# Designing a minibinder against protein NinG

The target is protein NinG, or possibly one domain of it, with this sequence: MNAYIRERDRHLPCVSCGTFDSAQWDAGHYRTTAAAPQLRFDERNIHKQCVVCNQYKSGNLVPYRVELINRIGQEAVDEIESNHSRHRWTVEECKAIKAEYQQKLKDLRNSRSEAA

The starting design is a 93-residue minibinder: HATITITPNEEQYDLLQQIVQDLVVNGDVAVLGGHVDRSRRVFGDQFPAIRAMFRALERNEDRLLRFLDSEELRTYEDFFDFLETLGFRIVRQ

This is the structural model for those sequences.
């Protein structure tokens, strides 16, 4: 999934601080896995983020939210913020998610190769 | 030789499961770097054992990645059995 997020957002800057320069790119979560484990694999909740913002600024969530609204719209952000599901992920569900996003990554790379 | 025992409470056990979820979904040992800070806070005095576990997983990357793709991994307990082969035992408390 993280490779899909980095490829999806390949041409975008860090969601929270807007830098185009990072030695490494993370798949940063808007609602953290600690606060909202049910959203940890929701691709609307995950965007490319620099290491400084994600790892050293605890996700840098105030500016994250501002840019998130620009990227996915206010309604989607409201849905993410109001989700209080108590779903717990099984290993089998995680394997299904892996397979889904491996295919989405393959399709995304193929569509970009064909367009180039 | 010596097995390192980790005795997680409920919150610590939940974080271990979240780490397993990340490894399974992404198939990449690099995800462990994103768990270091939270693991330091959550595991407290057990964090050195967690760090040793992360390093053992990183050193055994090829074996780990084959296990993550295998049908032998179906439950969290299967992953914890794999950790035992690396010298780490999870005992819930």
């Amino acid at each position: 999934m993280n490779a899909y997020i980095r490829e999806r957002d390949r041409h975008l800057p860090c969601v929270s601080c807007g830098t185009f320069d990072s030695a490494q790119w993370d798949a940063g979560h808007y609602r953290t896995t600690a606060a909202a484990p049910q959203l940890r694999f929701d691709e609307r909740n995950i965007h490319k983020q620099c290491v400084v913002c994600n790892q050293y600024k605890s996700g840098n969530l105030v500016p994250y939210r501002v840019e998130l609204i620009n990227r996915i719209g206010q309604e989607a952000v409201d849905e993410i913020e109001s989700n209080h599901s108590r779903h717990r992920w099984t290993v089998e569900e995680c394997k299904a998610i892996k397979a889904e996003y491996q295919q989405k990554l393959k399709d995304l790379r193929n569509s970009r190769s064909e367009a180039a | 030789h010596a097995t390192i025992t980790i005795t997680p409470n409920e919150e610590q056990y939940d974080l271990l499961q979240q780490i397993v979820q990340d490894l399974v979904v992404n198939g990449d040992v690099a995800v462990l770097g994103g768990h270091v800070d939270r693991s330091r806070r959550v595991f407290g005095d057990q964090f050195p054992a967690i760090r040793a576990m992360f390093r053992a997983l990183e050193r055994n990357e090829d074996r780990l990645l084959r296990f993550l793709d295998s049908e032998e991994l179906r439950t969290y307990e299967d992953f914890f059995d794999f950790l035992e082969t690396l010298g780490f035992r999870i005992v819930r408390q």

The target site combines helices and loops. It offers nonpolar surface at Phe41, Trp89, Val91, Cys94 and Ile97, positive charge at Arg40, Arg88, Lys95 and Lys98, and accessible backbone at Met1 and Asn2. All structures and binding effects here come from computation, not measurement. Each variant carries substitutions in the binder and is compared with the working design, the best one so far.

## Helix 1 and the binder's flanking contacts

The first variant is Val24Ile + Asn26Gln. In binder helix 1, Val24 rests against target Cys94 and Lys95, while Asn26 hydrogen-bonds to the backbone of target Met1 and Asn2. The pair is predicted to strengthen binding and is carried forward. Ile24 additionally reaches target Val91, and Gln26 adds a hydrogen bond to target Asn2. Either longer side chain could account for the gain.

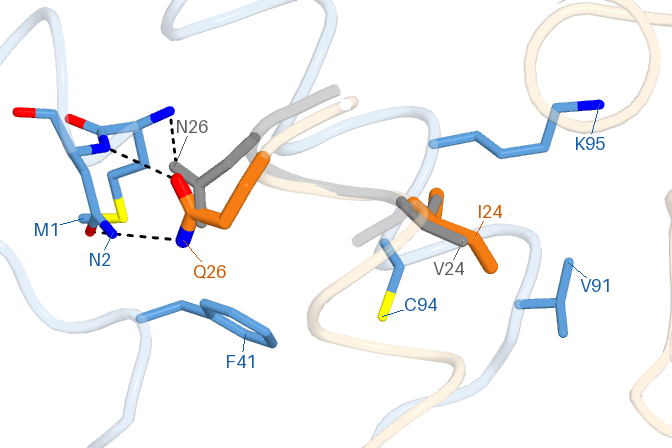
Val24Ile + Asn26Gln near target Met1, Asn2, Val91, Cys94 and Lys95, with old side chains gray, new ones orange and target residues blue. Only one of the repeated predictions is pictured each time, with dashes for its possible hydrogen bonds; some don't hold up in repeat predictions, and the text doesn't count them.

Asp14Ala replaces a helix 1 residue that forms a salt bridge with target Arg88. Predicted binding is essentially unchanged, and the working design keeps Asp14. Alanine makes no lasting contact, so the bridge appears dispensable.

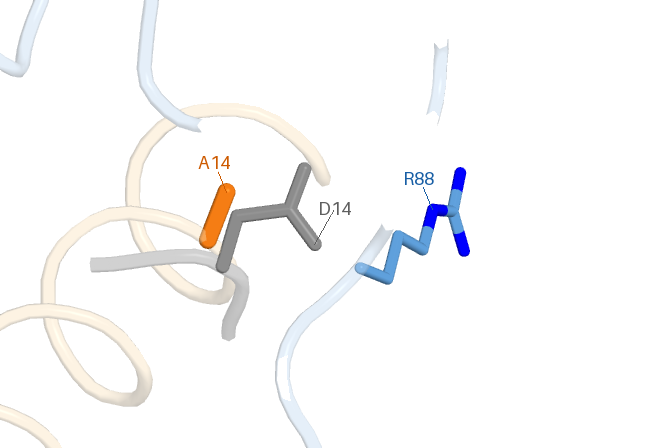
Asp14Ala beside target Arg88.

In Asp69Lys + Tyr76Met, the original helix 3 aspartate pairs with target Lys98. The helix 4 tyrosine lies against target Thr90 and Val91 and hydrogen-bonds to the Trp89 backbone. This variant underperforms in silico. Lys69 finds no steady partner, and Met76 retains only target Val91. Charge reversal, loss of the ring, or both may be responsible.

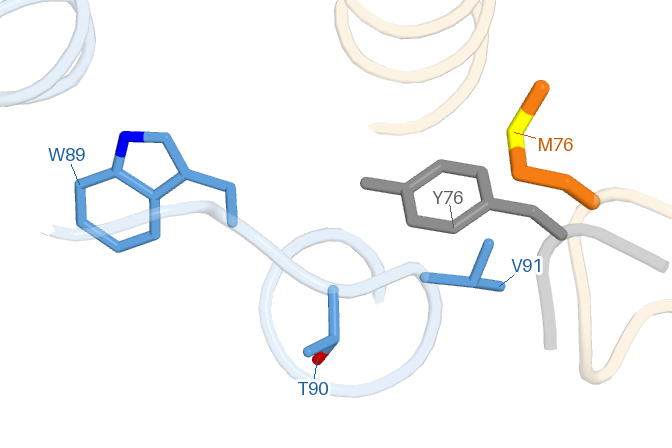
Tyr76Met beside target Trp89, Thr90 and Val91.

Gln21Ala shortens a helix 1 side chain that hydrogen-bonds to target Arg40 and touches Phe41, Trp89 and Cys94. The substitution is computed to be strongly favorable and joins the working design. Ala21 touches only target Phe41, but its neighbors adjust: binder Asp14 now packs against target Arg88, and binder Gln18 trades a backbone hydrogen bond with target Arg40 for a side-chain one. Glutamine may crowd this spot, with alanine letting the helix settle better despite making fewer contacts itself.

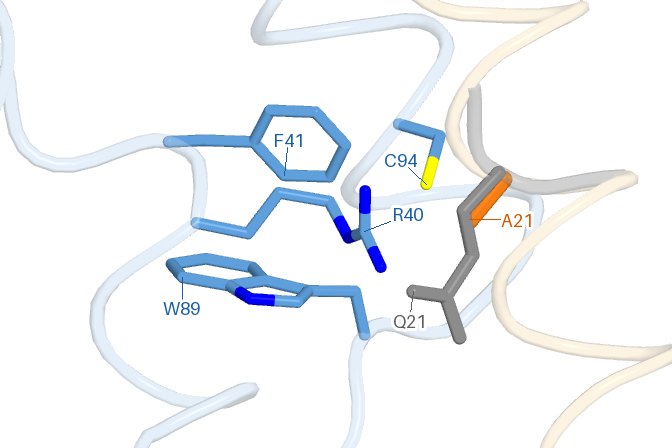
Gln21Ala among target Arg40, Phe41, Trp89 and Cys94.

Next comes Val25Ala + Leu73Ile. Binder Val25 sits against target Phe41, Cys94 and Ile97, and Leu73, in a binder loop, against target Val91 and Lys95. The pair is predicted to weaken binding. Ala25 keeps the same partners with less bulk, Ile73 stops packing against target Lys95, and binder Ala21 loses target Phe41. Looser packing at either position is a plausible cause.

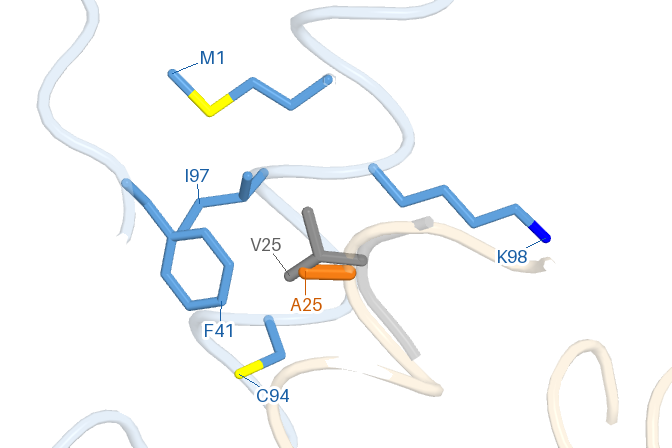
Val25Ala facing target Phe41, Cys94 and Ile97.

Ala21Gln + Tyr76His changes the alanine beside target Phe41 and the tyrosine beside target Trp89, Thr90 and Val91. It underperforms by a wide margin in silico. Gln21 recovers its former contacts and bonds to the target Trp89 backbone, while His76 holds only target Val91. Undoing the earlier gain at position 21 probably costs much, though histidine may contribute.

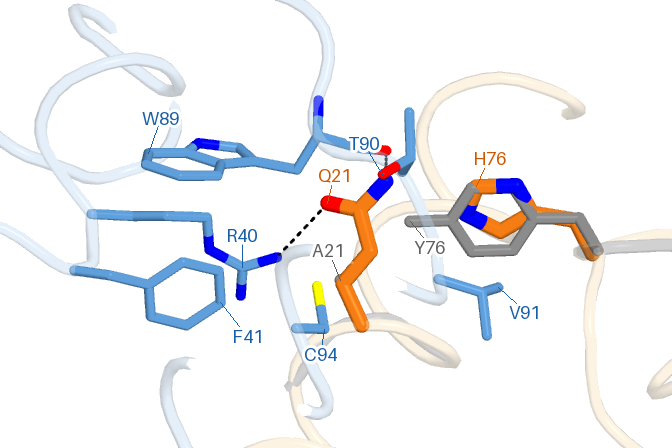
Ala21Gln + Tyr76His near target Arg40, Phe41, Trp89 and Val91.

Ile24Ala + Arg74Tyr alters the isoleucine lying on target Val91, Cys94 and Lys95, along with a loop arginine that grazes target Val91 and Glu92. The combination is computed to be highly unfavorable. No reliable binding arrangement emerges, so its contacts cannot be read. Lost nonpolar bulk at position 24 is one possibility, but the effect of Tyr74 is unknown.

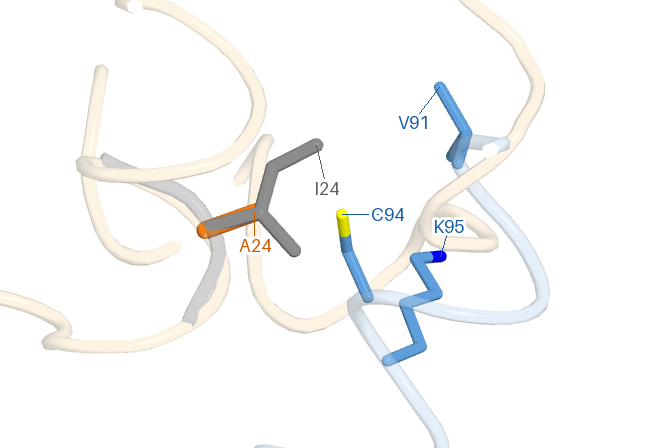
Ile24Ala superimposed on the earlier design's pose, near target Val91, Cys94 and Lys95.

## Around target Arg40, Lys95 and the N-terminus

In Asp22Trp + Arg38Met, the helix 1 aspartate only brushes target Arg40 and Phe41, and the helix 2 arginine touches target Ala34 while lying near the like-charged Arg40. Binding is predicted to weaken sharply. Trp22 meets target His29, Arg40 and Phe41, but Met38 makes no stable contact and binder Asp14 and Ala21 lose their packing. The large indole may displace helix 1, or the lost helix 2 contact may matter.

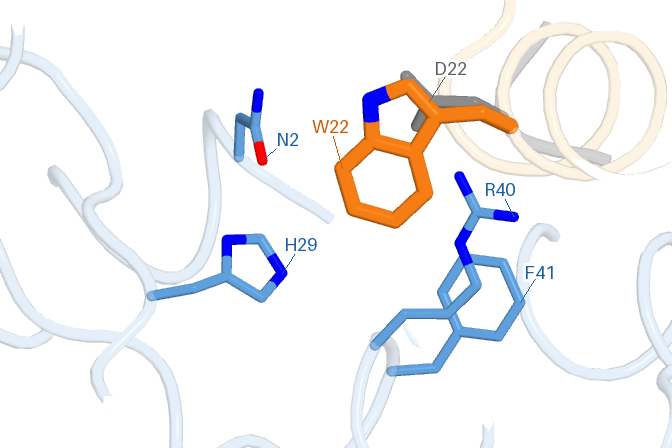
Asp22Trp near target His29, Arg40 and Phe41.

Gln18Glu + Leu73Phe replaces the glutamine bonded to target Arg40 and the leucine on target Val91 and Lys95. The result is computed to be unfavorable. Glu18 forms a salt bridge with target Arg40 and Phe73 keeps leucine's partners, while binder Asp14 loses its packing against target Arg88. These contacts do not clearly explain the decline.

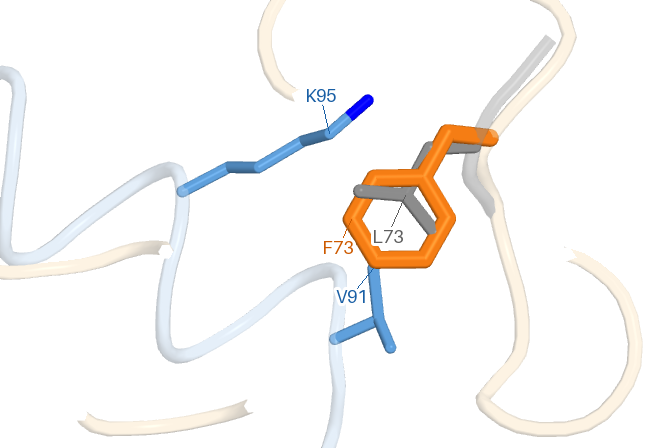
Leu73Phe beside target Val91 and Lys95.

With Gln26Phe + Thr75Ser, the outgoing residues are the glutamine bonded to target Met1 and Asn2 and a loop threonine that skims target Val91. The variant greatly underperforms in silico. Phe26 lies against target Met1, Asn2 and Phe41 without hydrogen bonds, and Ser75 remains peripheral. The ring may cover polar backbone groups that it cannot satisfy, although this pair alone cannot assign the cause.

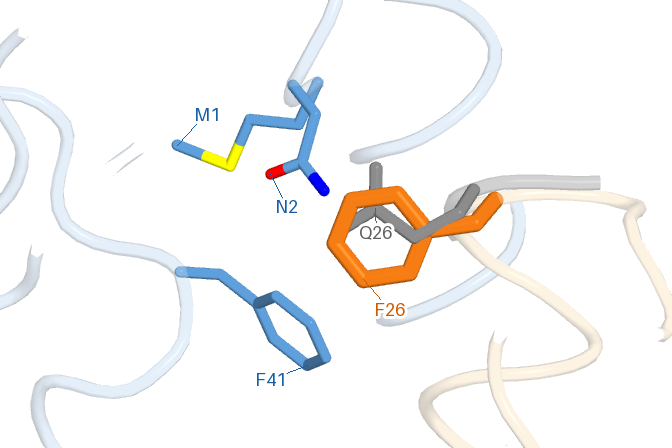
Gln26Phe near target Met1, Asn2 and Phe41.

Gln18Arg + Asp22Glu changes two binder neighbors of target Arg40, the first hydrogen-bonded to it and the second hardly in contact. Together they are predicted to weaken binding substantially. Glu22 gains a salt bridge to target Arg40, and Arg18 touches target Pro37 and makes a backbone hydrogen bond with Arg40, but binder Arg38 leaves target Ala34. Another arginine in this positive region may outweigh the new bridge.

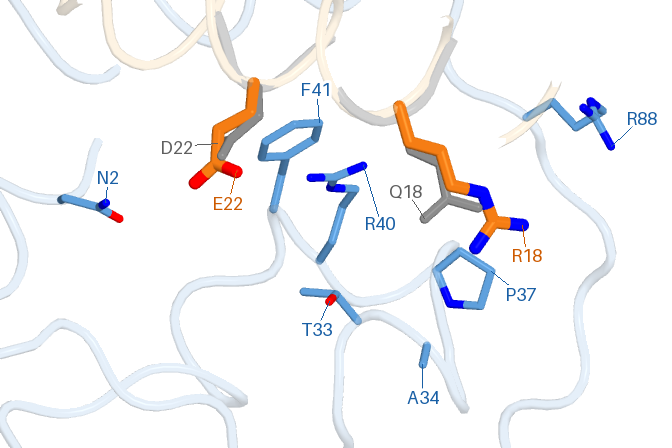
Gln18Arg + Asp22Glu near target Ala34, Pro37, Arg40 and Phe41.

Arg38Ile + Leu73Asp exchanges the arginine on target Ala34 and the leucine on target Val91 and Lys95. This is computed to be very unfavorable. Ile38 has no persistent partner, and Asp73 keeps just the backbone hydrogen bond to target Lys95, forming no salt bridge. Position 73 seems to want nonpolar contact even beside a lysine, though either substitution could be costly.

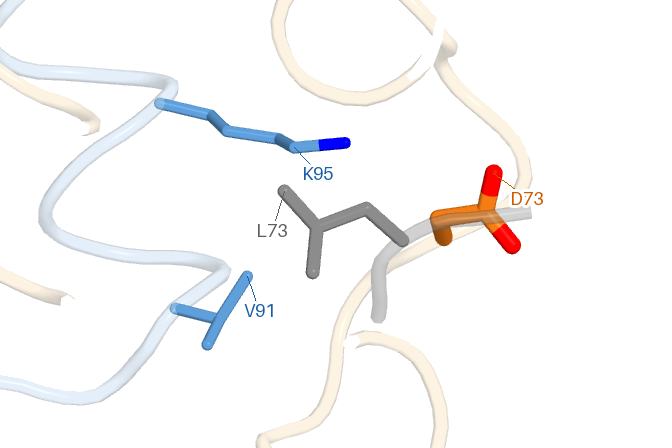
Leu73Asp beside target Val91 and Lys95.

## The target's Arg88 to Val91 stretch and the helix 1 face

Asp14Pro + Tyr76Phe replaces the partner of target Arg88 and the tyrosine bonded to the target Trp89 backbone. In silico, the pair underperforms severely. Pro14 scarcely reaches target Arg88, Phe76 touches only target Val91, and binder Gln18 loses its bond to target Arg40. Proline lacks a backbone amide hydrogen and may distort helix 1.

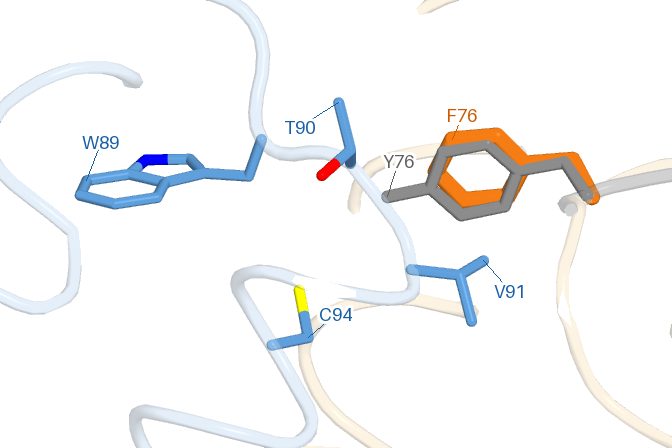
Tyr76Phe near target Trp89, Thr90, Val91 and Cys94.

Tyr76Phe alone removes the hydroxyl that bonds to the target Trp89 backbone. It is computed to be roughly neutral, and Tyr76 stays. The ring still covers target Thr90 and Val91, suggesting that packing matters more than the hydrogen bond. This also points to proline as the main liability in the preceding pair.

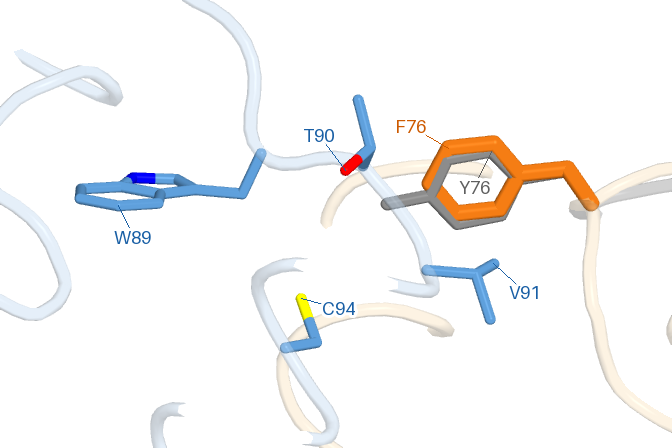
Tyr76Phe beside target Trp89, Thr90 and Val91.

Gln26Asn shortens the side chain bonded to target Met1 and Asn2. Predicted binding holds level, so Gln26 remains. Asparagine preserves the bonds to the target backbone and gives up only the extra one to Asn2. By inference, Ile24 supplies most of the first variant's gain.

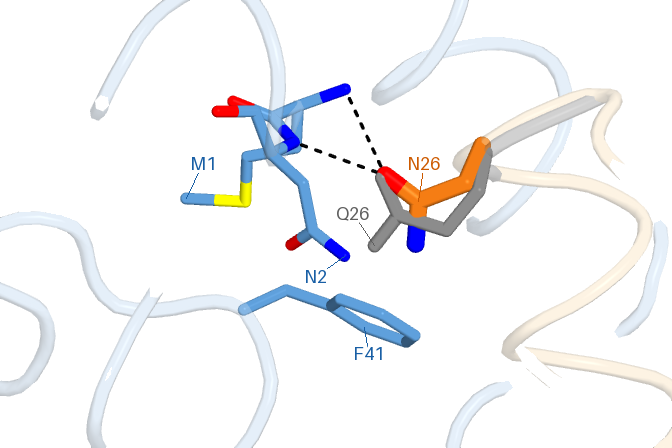
Gln26Asn near target Met1, Asn2 and Phe41.

Val25Tyr enlarges the residue nestled against target Phe41, Cys94 and Ile97. It is predicted to weaken binding greatly. Tyr25 reaches target Met1 and Lys98 but leaves Cys94. Meanwhile binder Gln18, Ala21 and Gln26 lose interactions with target Arg40, Phe41 and Met1, respectively. The ring appears too large, shifting the surrounding helix.

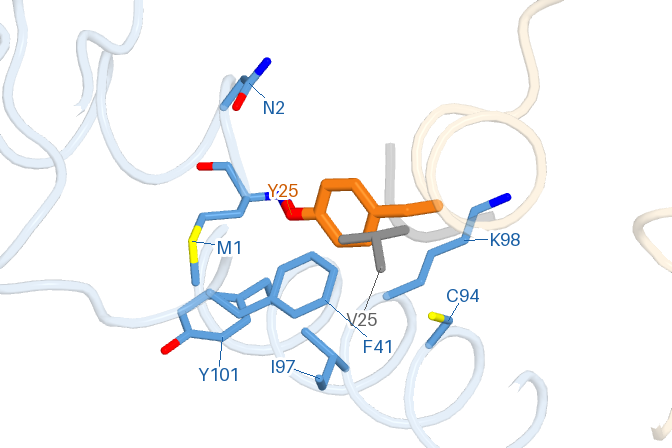
Val25Tyr among target Met1, Phe41, Cys94, Ile97 and Lys98.

Thr75Ser trims the loop residue at the edge of target Val91. The variant performs about equally in silico and is not adopted. Serine's contact is just as marginal, which implicates Phe26 in the earlier decline with Gln26Phe + Thr75Ser.

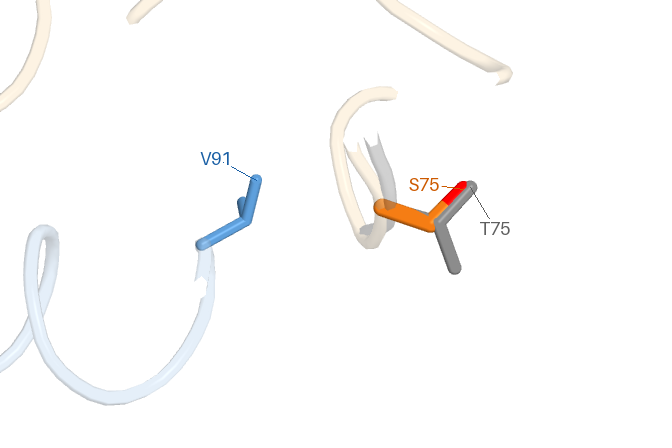
Thr75Ser beside target Val91.

Gln18Glu + Tyr76Leu replaces the glutamine bonded to target Arg40 and the ring over target Thr90 and Val91. The pair is computed to be strongly unfavorable. Glu18 again bridges to target Arg40, while Leu76 hardly reaches target Val91. Lost ring packing is a likely contributor, but glutamate, never tested alone, may share the cost.

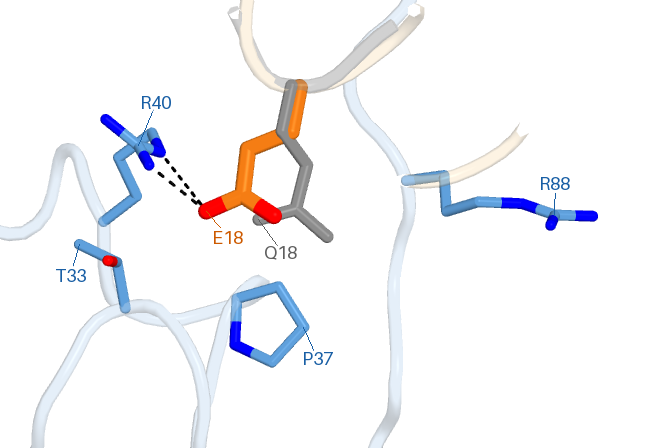
Gln18Glu near target Thr33, Pro37, Arg40 and Arg88.

## The interface as a whole

The best design is Gln21Ala + Val24Ile + Asn26Gln, which far outperforms the start in silico and has a confidently predicted interface: HATITITPNEEQYDLLQQIVADLIVQGDVAVLGGHVDRSRRVFGDQFPAIRAMFRALERNEDRLLRFLDSEELRTYEDFFDFLETLGFRIVRQ

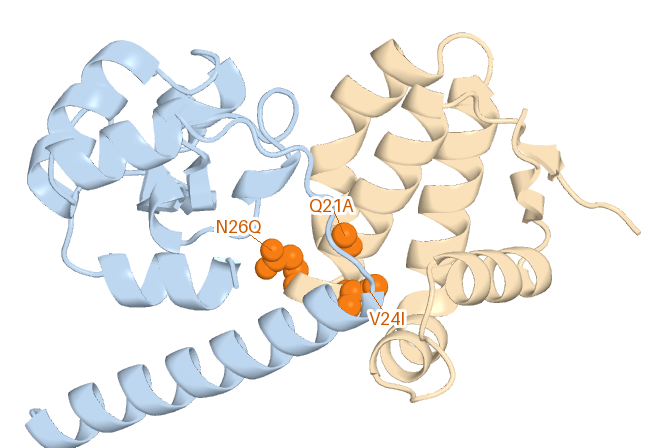
The final complex, with the target pale blue, the binder pale orange and side chains that differ from the start as orange spheres.

The predictions favor a closely fitted nonpolar face on binder helix 1: a small alanine at 21 against target Phe41, isoleucine at 24 against target Val91, Cys94 and Lys95, and a compact valine at 25. Binder position 26 suits an amide, glutamine or asparagine, that bonds to the target's N-terminal backbone. Around target Val91, they favor leucine at binder position 73 and tyrosine or phenylalanine at 76.

Keeping binder Gln18, Asp22, Arg38 and Asp69 is consistent with the predictions, although these, like Leu73, change only in paired substitutions. The models disfavor glutamine at 21, aromatic bulk at 25 and probably 26, and apparently proline at 14. No variant with a new salt bridge to target Arg40 comes out ahead, so fit seems to count for more here than added contacts.